The starting design is a nanobody modelled against a transcriptional regulator from unclassified Candidatus Margulisiibacteriota. The structures and binding effects described here may be plausible, but all are computed rather than measured.

Target sequence: MVISKKNIRIAEVIKALGHAVRFQILAELLKVENDCNVSTIQKILKVPQSALSQHLTLLKNKGFLNSRSYGVERYYFIKDAKIKTYIRNLLAS

Starting nanobody: QVQLVESGGGLVQAGGSLRLSCAASERIDSRYDVGWFRQAPGKEREFVAAILIAFDFTDYADSVKGRFTISRDNNKNTISLQMNSLKPEDTAVYYCAANRGHPGYSYRRGYDHWGQGTQVTVSS

Structure prediction before any mutation:
């Protein structure tokens, strides 16, 4: 194997960010202090809820987002301050 | 914390207009969502409109869409509800509500801070 595990991981992260909807989700979630439920995100972005749910799950599995459940609703937020800073820097470029 | 006072209610003929105001005791910044709700006699309180300040996003109940407009005043302590083309079924006590983010919050329900309400009566 010639491709390092580090570079494989970095490539997977870049692939997760390489979708306009997923990047927009991150940009919107930067605007909140705590979290935002799926139905609110869906209304703001006007993306079908099933497609939005798939994007949110992918972003969570790739380590950009975490989620919480409150009753029957699921809420998402950016995992930590380092990720927030990274996304802010990308938006400023 | 924040205290809310509604004003601008009254009696109006069908087809008329009213502008409700919600004055806050402190600055309403991007940490807040503000909503208007209403309750007719013998009915449950229902969602009317909300403004999500962080997102610069507004939403409305289907029954008022196109007739009502929620807005934030430049001084950032007042949220207004412009009500046009009023109908008798709009008759209710209107409440302003505000929320600072917390787990389980939704801009259609779960508000922490409520005003005492202002009566709107639309005669036919």
């Amino acid at each position: 194997m010639v491709i390092s595990k580090k570079n494989i991981r970095i490539a997977e992260v870049i692939k997760a960010l390489g979708h306009a909807v997923r990047f927009q989700i991150l940009a919107e979630l930067l605007k909140v202090e705590n979290d935002c439920n799926v139905s609110t995100i869906q209304k703001i972005l006007k993306v079908p809820q099933s497609a939005l749910s798939q994007h949110l799950t992918l972003l969570k599995n790739k380590g950009f987002l975490n989620s919480r459940s409150y009753g029957v609703e699921r809420y998402y937020f950016i995992k930590d301050a380092k990720i927030k800073t990274y996304i802010r820097n990308l938006l400023a470029s | 914390q924040v205290q809310l006072v509604e004003s601008g209610g009254g009696l109006v003929q069908a087809g008329g207009s009213l502008r409700l105001s919600c004055a806050a005791s402190e600055r309403i910044d991007s940490r807040y969502d503000v909503g208007w709700f209403r309750q007719a006699p013998g009915k449950e309180r229902e969602f009317v409109a909300a403004i999500l300040i962080a997102f610069d996003f507004t939403d409305y109940a289907d029954s008022v869409k196109g007739r009502f407009t929620i807005s934030r005043d430049n001084n950032k302590n007042t949220i207004s509800l412009q009500m046009n083309s009023l109908k008798p079924e709009d008759t209710a006590v209107y409440y302003c509500a505000a929320n600072r983010g917390h787990p389980g919050y939704s801009y259609r329900r779960g508000y922490d801070h409520w005003g005492q309400g202002t009566q709107v009566t639309v005669s036919s």

Residues are numbered sequentially along each chain, not by an antibody scheme. In the binder's CDR2, Ala54, Phe55 and Phe57 rest against a largely helical patch of the target that includes Glu28, Lys31, Val32, Lys43 and Ile44, while Asp59 forms a salt bridge with target Lys43. CDR3 reaches the target's Asn34 loop, Thr40 and the strand bearing Tyr70, Glu73 and Tyr75. Each variant is made from, and compared with, the working design, meaning the best so far.

## Variant 1

What follows from Gly104Phe in CDR3?

Prediction: A weaker binder is expected. Gly104 lies just within reach of target Tyr70 and Tyr75, and with phenylalanine no reliable pose emerges. The bulky ring may not fit there.

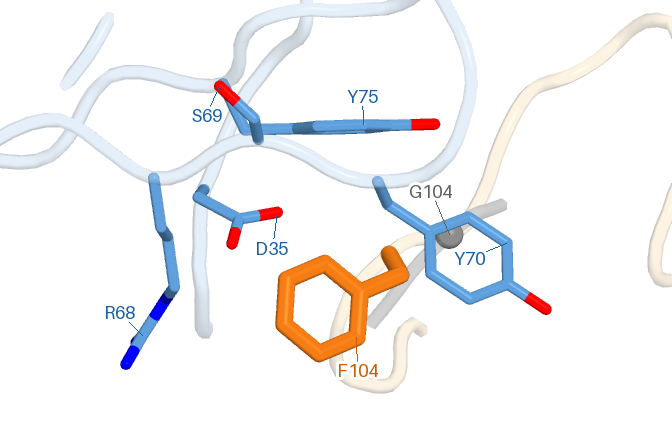
Gly104Phe near target Asp35, Tyr70 and Tyr75, with the old side chain gray, the new one orange and target residues blue. In every panel, a dashed line is a polar contact in that particular model; the description keeps to bonds found in a majority of the models.

## Variant 2

How does CDR3 respond to Tyr105Lys with Ser106Asp?

Prediction: This variant is expected to be a stronger binder and becomes the working design. Position 105 loses its backbone hydrogen bond to target Tyr75, and neither new residue makes much contact. However, binder Gly104 gains backbone hydrogen bonds to target Asp35 and Tyr75, and Pro103 settles against target Asn34. The pair may help by reseating the loop.

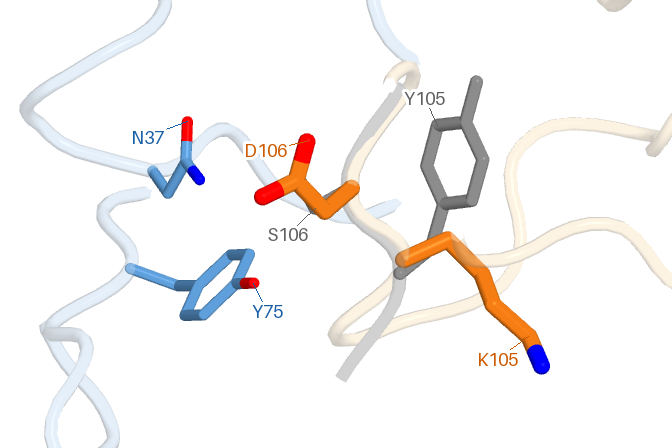
Tyr105Lys and Ser106Asp beside target Asn37 and Tyr75.

## Variant 3

What about Gly101His and Arg108Trp, both in CDR3?

Prediction: Together they are expected to make a weaker binder. Gly101 had a backbone hydrogen bond to target Asn34, and Arg108 sat near the like-charged target Lys43. Removing that charge might seem helpful, but the variant cannot be placed with confidence, and either ring could be responsible.

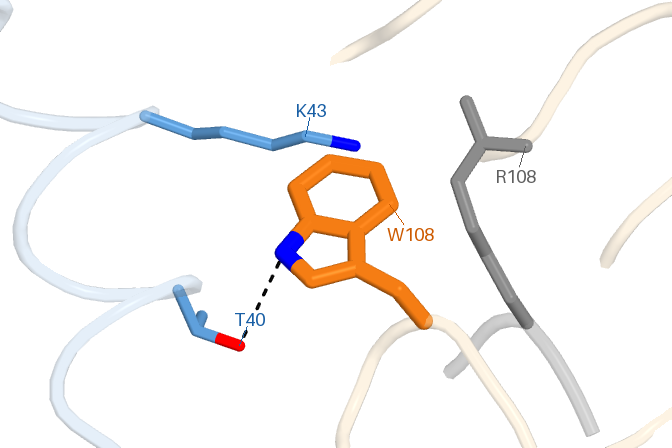
Arg108Trp with target Thr40 and Lys43.

## Variant 4

How does Phe55Leu in CDR2 fare alongside Gly104Tyr?

Prediction: Expect a much weaker binder, with no dependable pose. Phe55 spanned target Glu28, Lys31, Val32 and Ile44, a surface leucine may cover less well. Tyrosine also puts a large ring where Gly104's backbone bonded to the target.

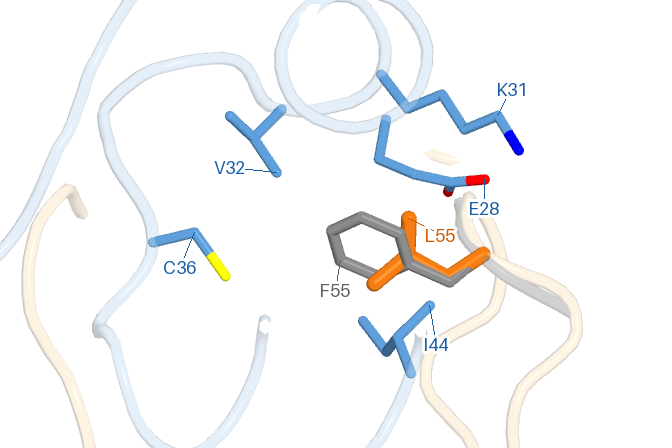
Phe55Leu overlaid on the earlier pose, among target Glu28, Lys31, Val32, Cys36 and Ile44.

## Variant 5

What do Gly101Arg and His102Thr do in CDR3?

Prediction: A much stronger binder is expected, and both mutations join the working design. Arg101 keeps the backbone hydrogen bond to target Asn34, adds one to the backbone of Asp35 and lies against Val32. Arginine suits such a spot, offering a long nonpolar stem and a hydrogen-bonding tip. Thr102, like the histidine before it, only grazes the target. The contacts point to Arg101, though neither mutation is tested alone.

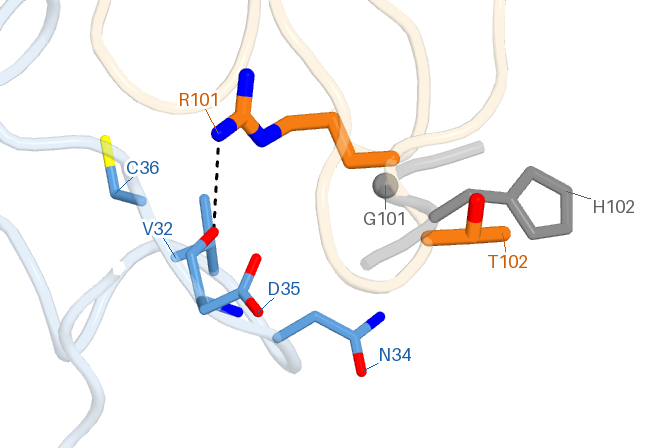
Gly101Arg and His102Thr beside target Val32, Asn34, Asp35 and Cys36.

## Variant 6

What is the effect of Tyr107Phe in CDR3?

Prediction: The variant is expected to be a weaker binder. Tyr107 rested on target Thr40, and phenylalanine touches both Thr40 and Lys43, so the contacts do not explain the loss. The hydroxyl may matter, since it bonded to target Lys43 in the starting design, although not in the working design.

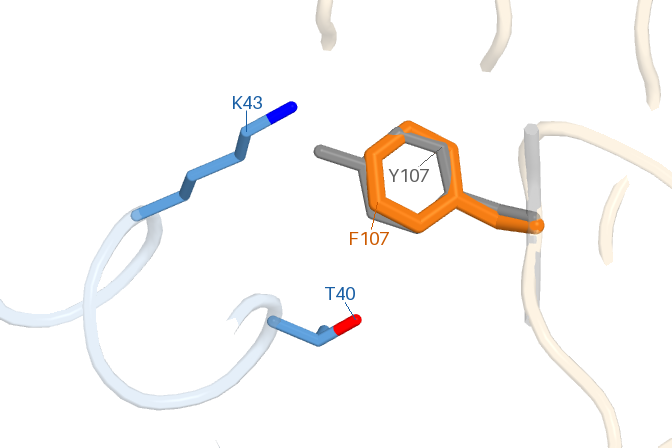
Tyr107Phe next to target Thr40 and Lys43.

## Variant 7

What happens with Asp106Glu and Tyr107Met?

Prediction: These mutations are expected to give a far weaker binder, and its placement is uncertain. In the working design, Asp106 hydrogen-bonds to target Asn37 and lies near Glu73. Glutamate lengthens that side chain without removing the like charge, while flexible methionine replaces the ring on target Thr40. Either could hurt.

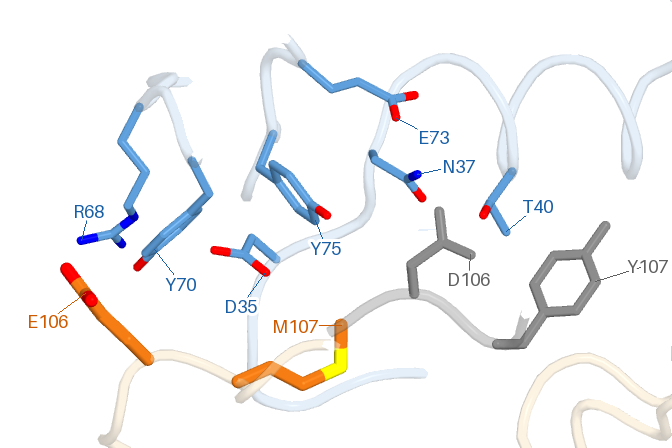
Asp106Glu and Tyr107Met overlaid on the earlier pose, near target Asn37, Thr40 and Glu73.

## Variant 8

How do Phe57Arg and Asp59Lys affect CDR2?

Prediction: A far weaker binder is expected. Phe57 lay against target Lys43 and Ile44, and Asp59 paired with that lysine. No credible pose remains, plausibly because two positive side chains would now face a positive one.

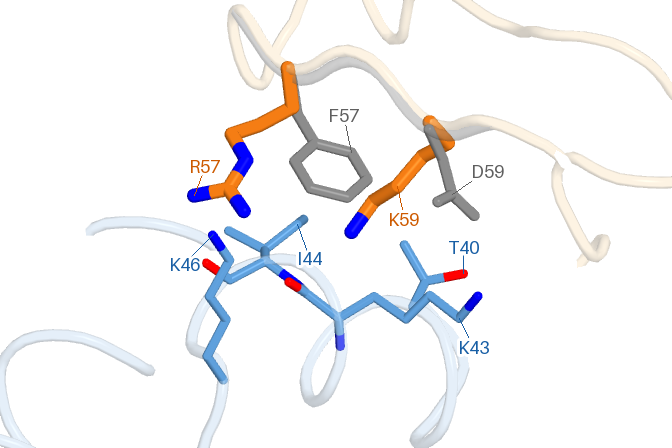
Phe57Arg and Asp59Lys overlaid on the earlier pose, near target Lys43, Ile44 and Lys46.

## Variant 9

What comes of Phe57Trp plus Arg109Pro in CDR3?

Prediction: This combination is expected to be a much weaker binder and has no reliable pose. Tryptophan may be too large for Phe57's place on target Lys43 and Ile44. Arg109 only brushed target Glu73, but proline restricts the backbone and could distort the loop.

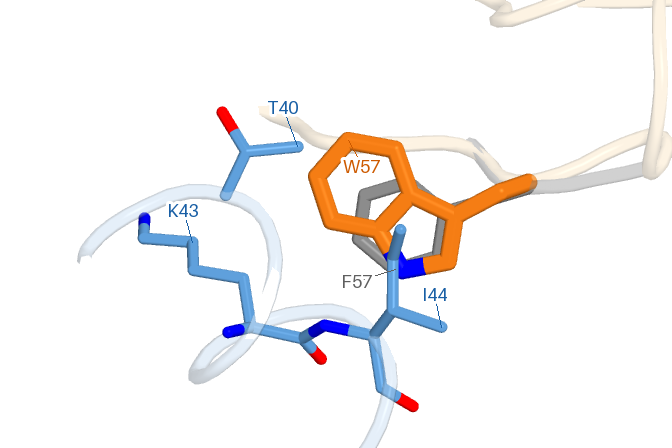
Phe57Trp overlaid on the earlier pose, with target Thr40, Lys43 and Ile44.

## Variant 10

What does Lys105Trp do?

Prediction: With tryptophan, the nanobody is expected to be a stronger binder, and this becomes the working design. Lys105 only skimmed target Asp35 and Tyr75, and Trp105 does the same while also skimming Asn37. Such faint contacts leave the gain unexplained.

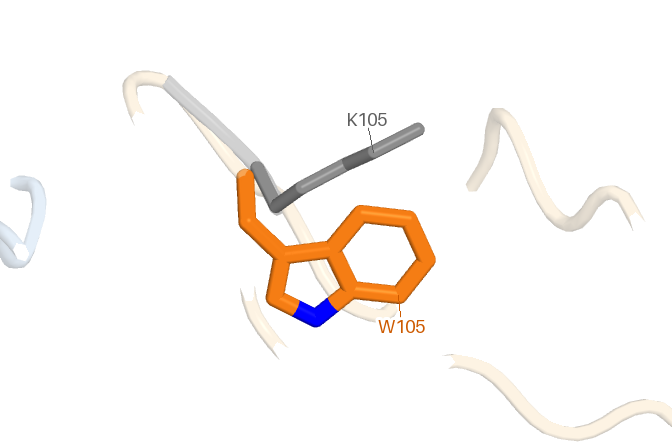
Lys105Trp, with no target residue close enough to be drawn.

## Variant 11

How does the design take Ala54Gly with Gly104Ser?

Prediction: It is expected to be a much weaker binder, with no trustworthy pose. Glycine removes the methyl group that met target Lys31 and may loosen CDR2. Serine might disturb Gly104's backbone bonds to target Asp35 and Tyr75, but the two effects cannot be separated.

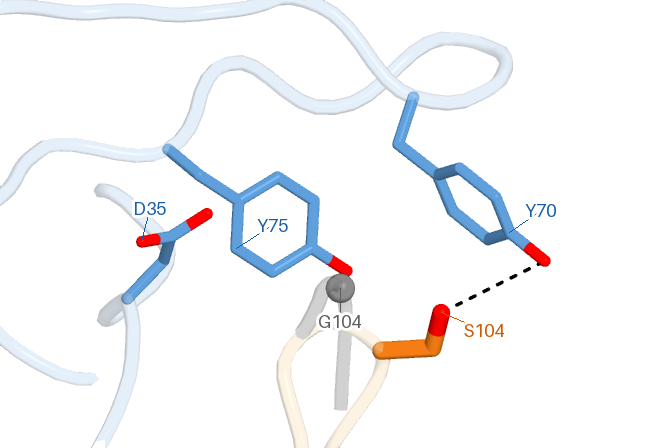
Gly104Ser near target Asp35, Tyr70 and Tyr75.

## Variant 12

What results from Phe57Val and Arg108Tyr?

Prediction: The expected result is a far weaker binder that cannot be placed reliably. Valine is hydrophobic but may be too short to cover target Lys43 and Ile44 as Phe57 did. Any benefit from removing Arg108's charge near that lysine does not rescue the pair.

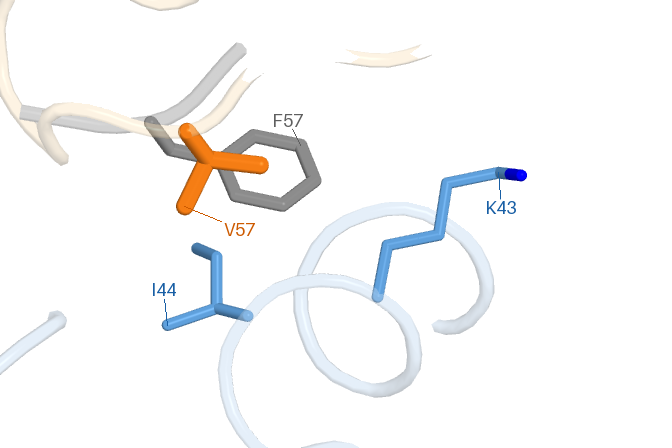
Phe57Val beside target Lys43 and Ile44.

## Variant 13

What about Phe57Asp together with Tyr107Gln?

Prediction: A much weaker binder is expected, with no convincing pose. Aspartate could in principle pair with target Lys43, but it is a poor partner for nonpolar Ile44. Glutamine also removes the ring from target Thr40, so two aromatic contacts go at once.

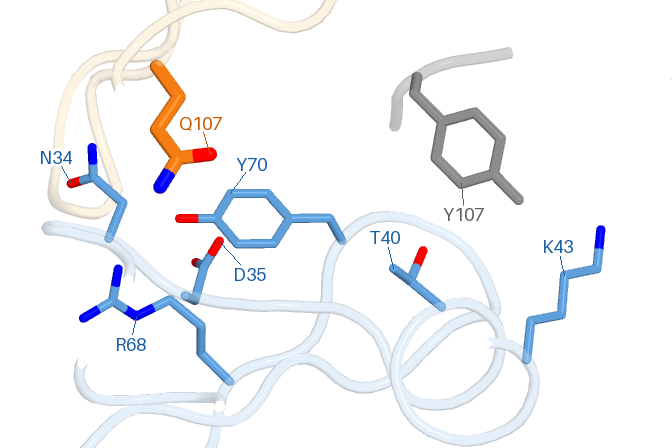
Tyr107Gln overlaid on the earlier pose, near target Thr40, Lys43 and Tyr70.

## Variant 14

How do Phe55His and Gly104Asn perform?

Prediction: The pair is expected to make a far weaker binder. His55 gains a hydrogen bond to target Glu28 and still touches Ile44, but loses Phe55's contacts with Lys31, Val32 and Cys36. Binder Arg101 also loses its bond to target Asp35. Asn104 keeps both backbone bonds and leans on target Tyr70 and Tyr75, so the smaller, more polar ring at 55 looks the likelier cause.

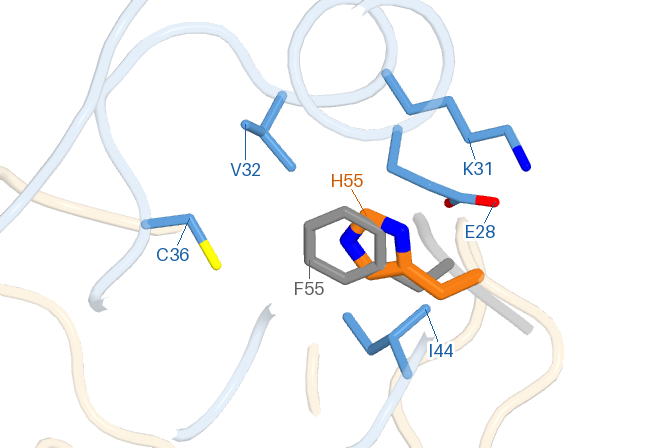
Phe55His among target Glu28, Lys31, Val32, Cys36 and Ile44.

## Variant 15

What follows from Asp59Ser and Gly104Leu?

Prediction: Here a much weaker binder is expected, and the pose is unresolved. Neutral serine cannot replace the salt bridge to target Lys43. Leucine's branched side chain may also crowd the backbone's approach to target Asp35 and Tyr75.

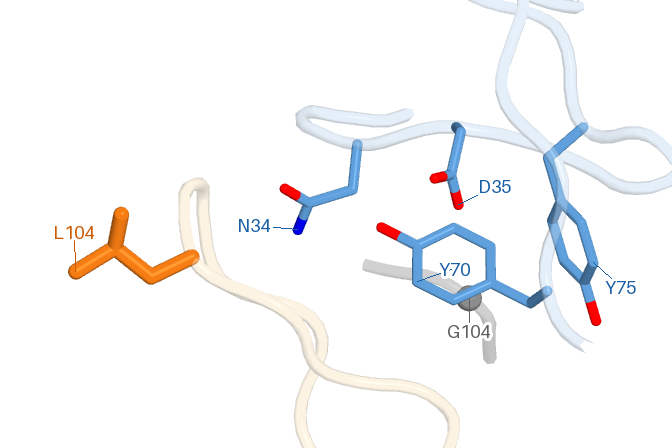
Gly104Leu overlaid on the earlier pose, near target Asn34, Asp35, Tyr70 and Tyr75.

## Variant 16

What do Tyr107Arg and Arg108Gln do?

Prediction: The variant is expected to be a far weaker binder. The nanobody shifts, leaving positions 107 and 108 grazing target Tyr70 instead of sitting by Thr40 and Lys43. Binder Arg101 loses target Val32 and Asp35, and Gly104 loses its bond to target Tyr75. Tyr107 may have been holding the loop in place.

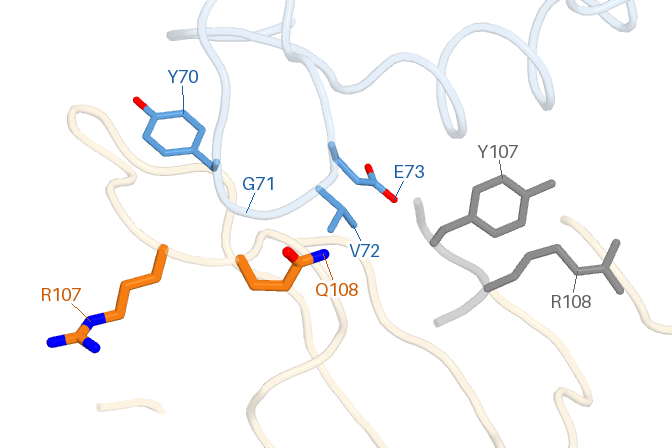
Tyr107Arg and Arg108Gln near target Tyr70, Val72 and Glu73, with the old binder overlaid on the new pose.

## Variant 17

What does Gly104Asn do alone?

Prediction: A binder of about equal strength is expected, so the working design keeps glycine. Asn104 preserves the backbone bonds to target Asp35 and Tyr75, hydrogen-bonds to Arg68 and rests on Tyr70 and Tyr75, yet brings no net gain. Its tolerance here implicates Phe55His in variant 14.

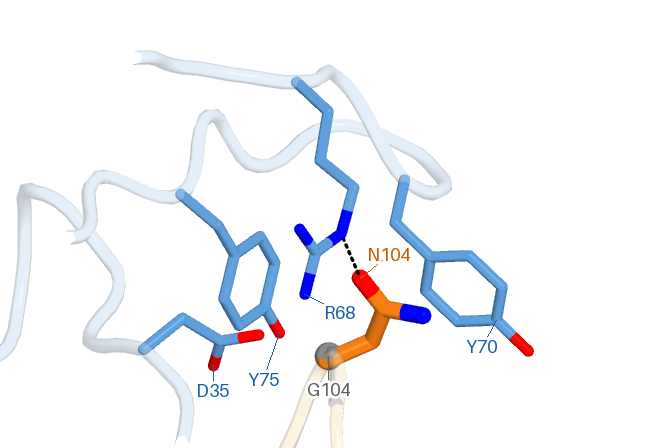
Gly104Asn with target Asp35, Arg68, Tyr70 and Tyr75.

## The final design

The best design is variant 10, carrying Gly101Arg, His102Thr, Tyr105Trp and Ser106Asp. It is expected to be a much stronger binder than the start, and its interface is modelled with confidence.

Final sequence: QVQLVESGGGLVQAGGSLRLSCAASERIDSRYDVGWFRQAPGKEREFVAAILIAFDFTDYADSVKGRFTISRDNNKNTISLQMNSLKPEDTAVYYCAANRRTPGWDYRRGYDHWGQGTQVTVSS

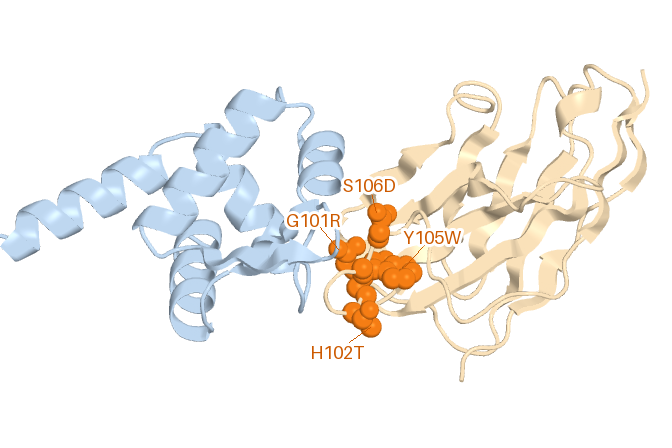
The final complex, with the target pale blue, the binder pale orange and side chains that differ from the start as orange spheres.

## What this target wants

In CDR2, the predictions favor phenylalanine at 55 and 57 to cover the target's Val32 and Ile44 patch, with Ala54 against target Lys31 and acidic Asp59 facing target Lys43. In CDR3, they favor Arg101 along the target's Val32 to Asp35 loop, Tyr107 on target Thr40, and glycine or asparagine at 104, whose backbone bonds to target Asp35 and Tyr75. Trp105 is preferred to lysine for unclear reasons, while Thr102 and Asp106 are supported only as members of pairs.

The predictions argue against bulky hydrophobic side chains at 104, replacing the rings at 55, 57 or 107, and positive charges at 57 and 59. Much of this rests on double mutations, so individual blame is tentative. An added contact is not enough to improve predicted binding, as Phe107 and Asn104 show.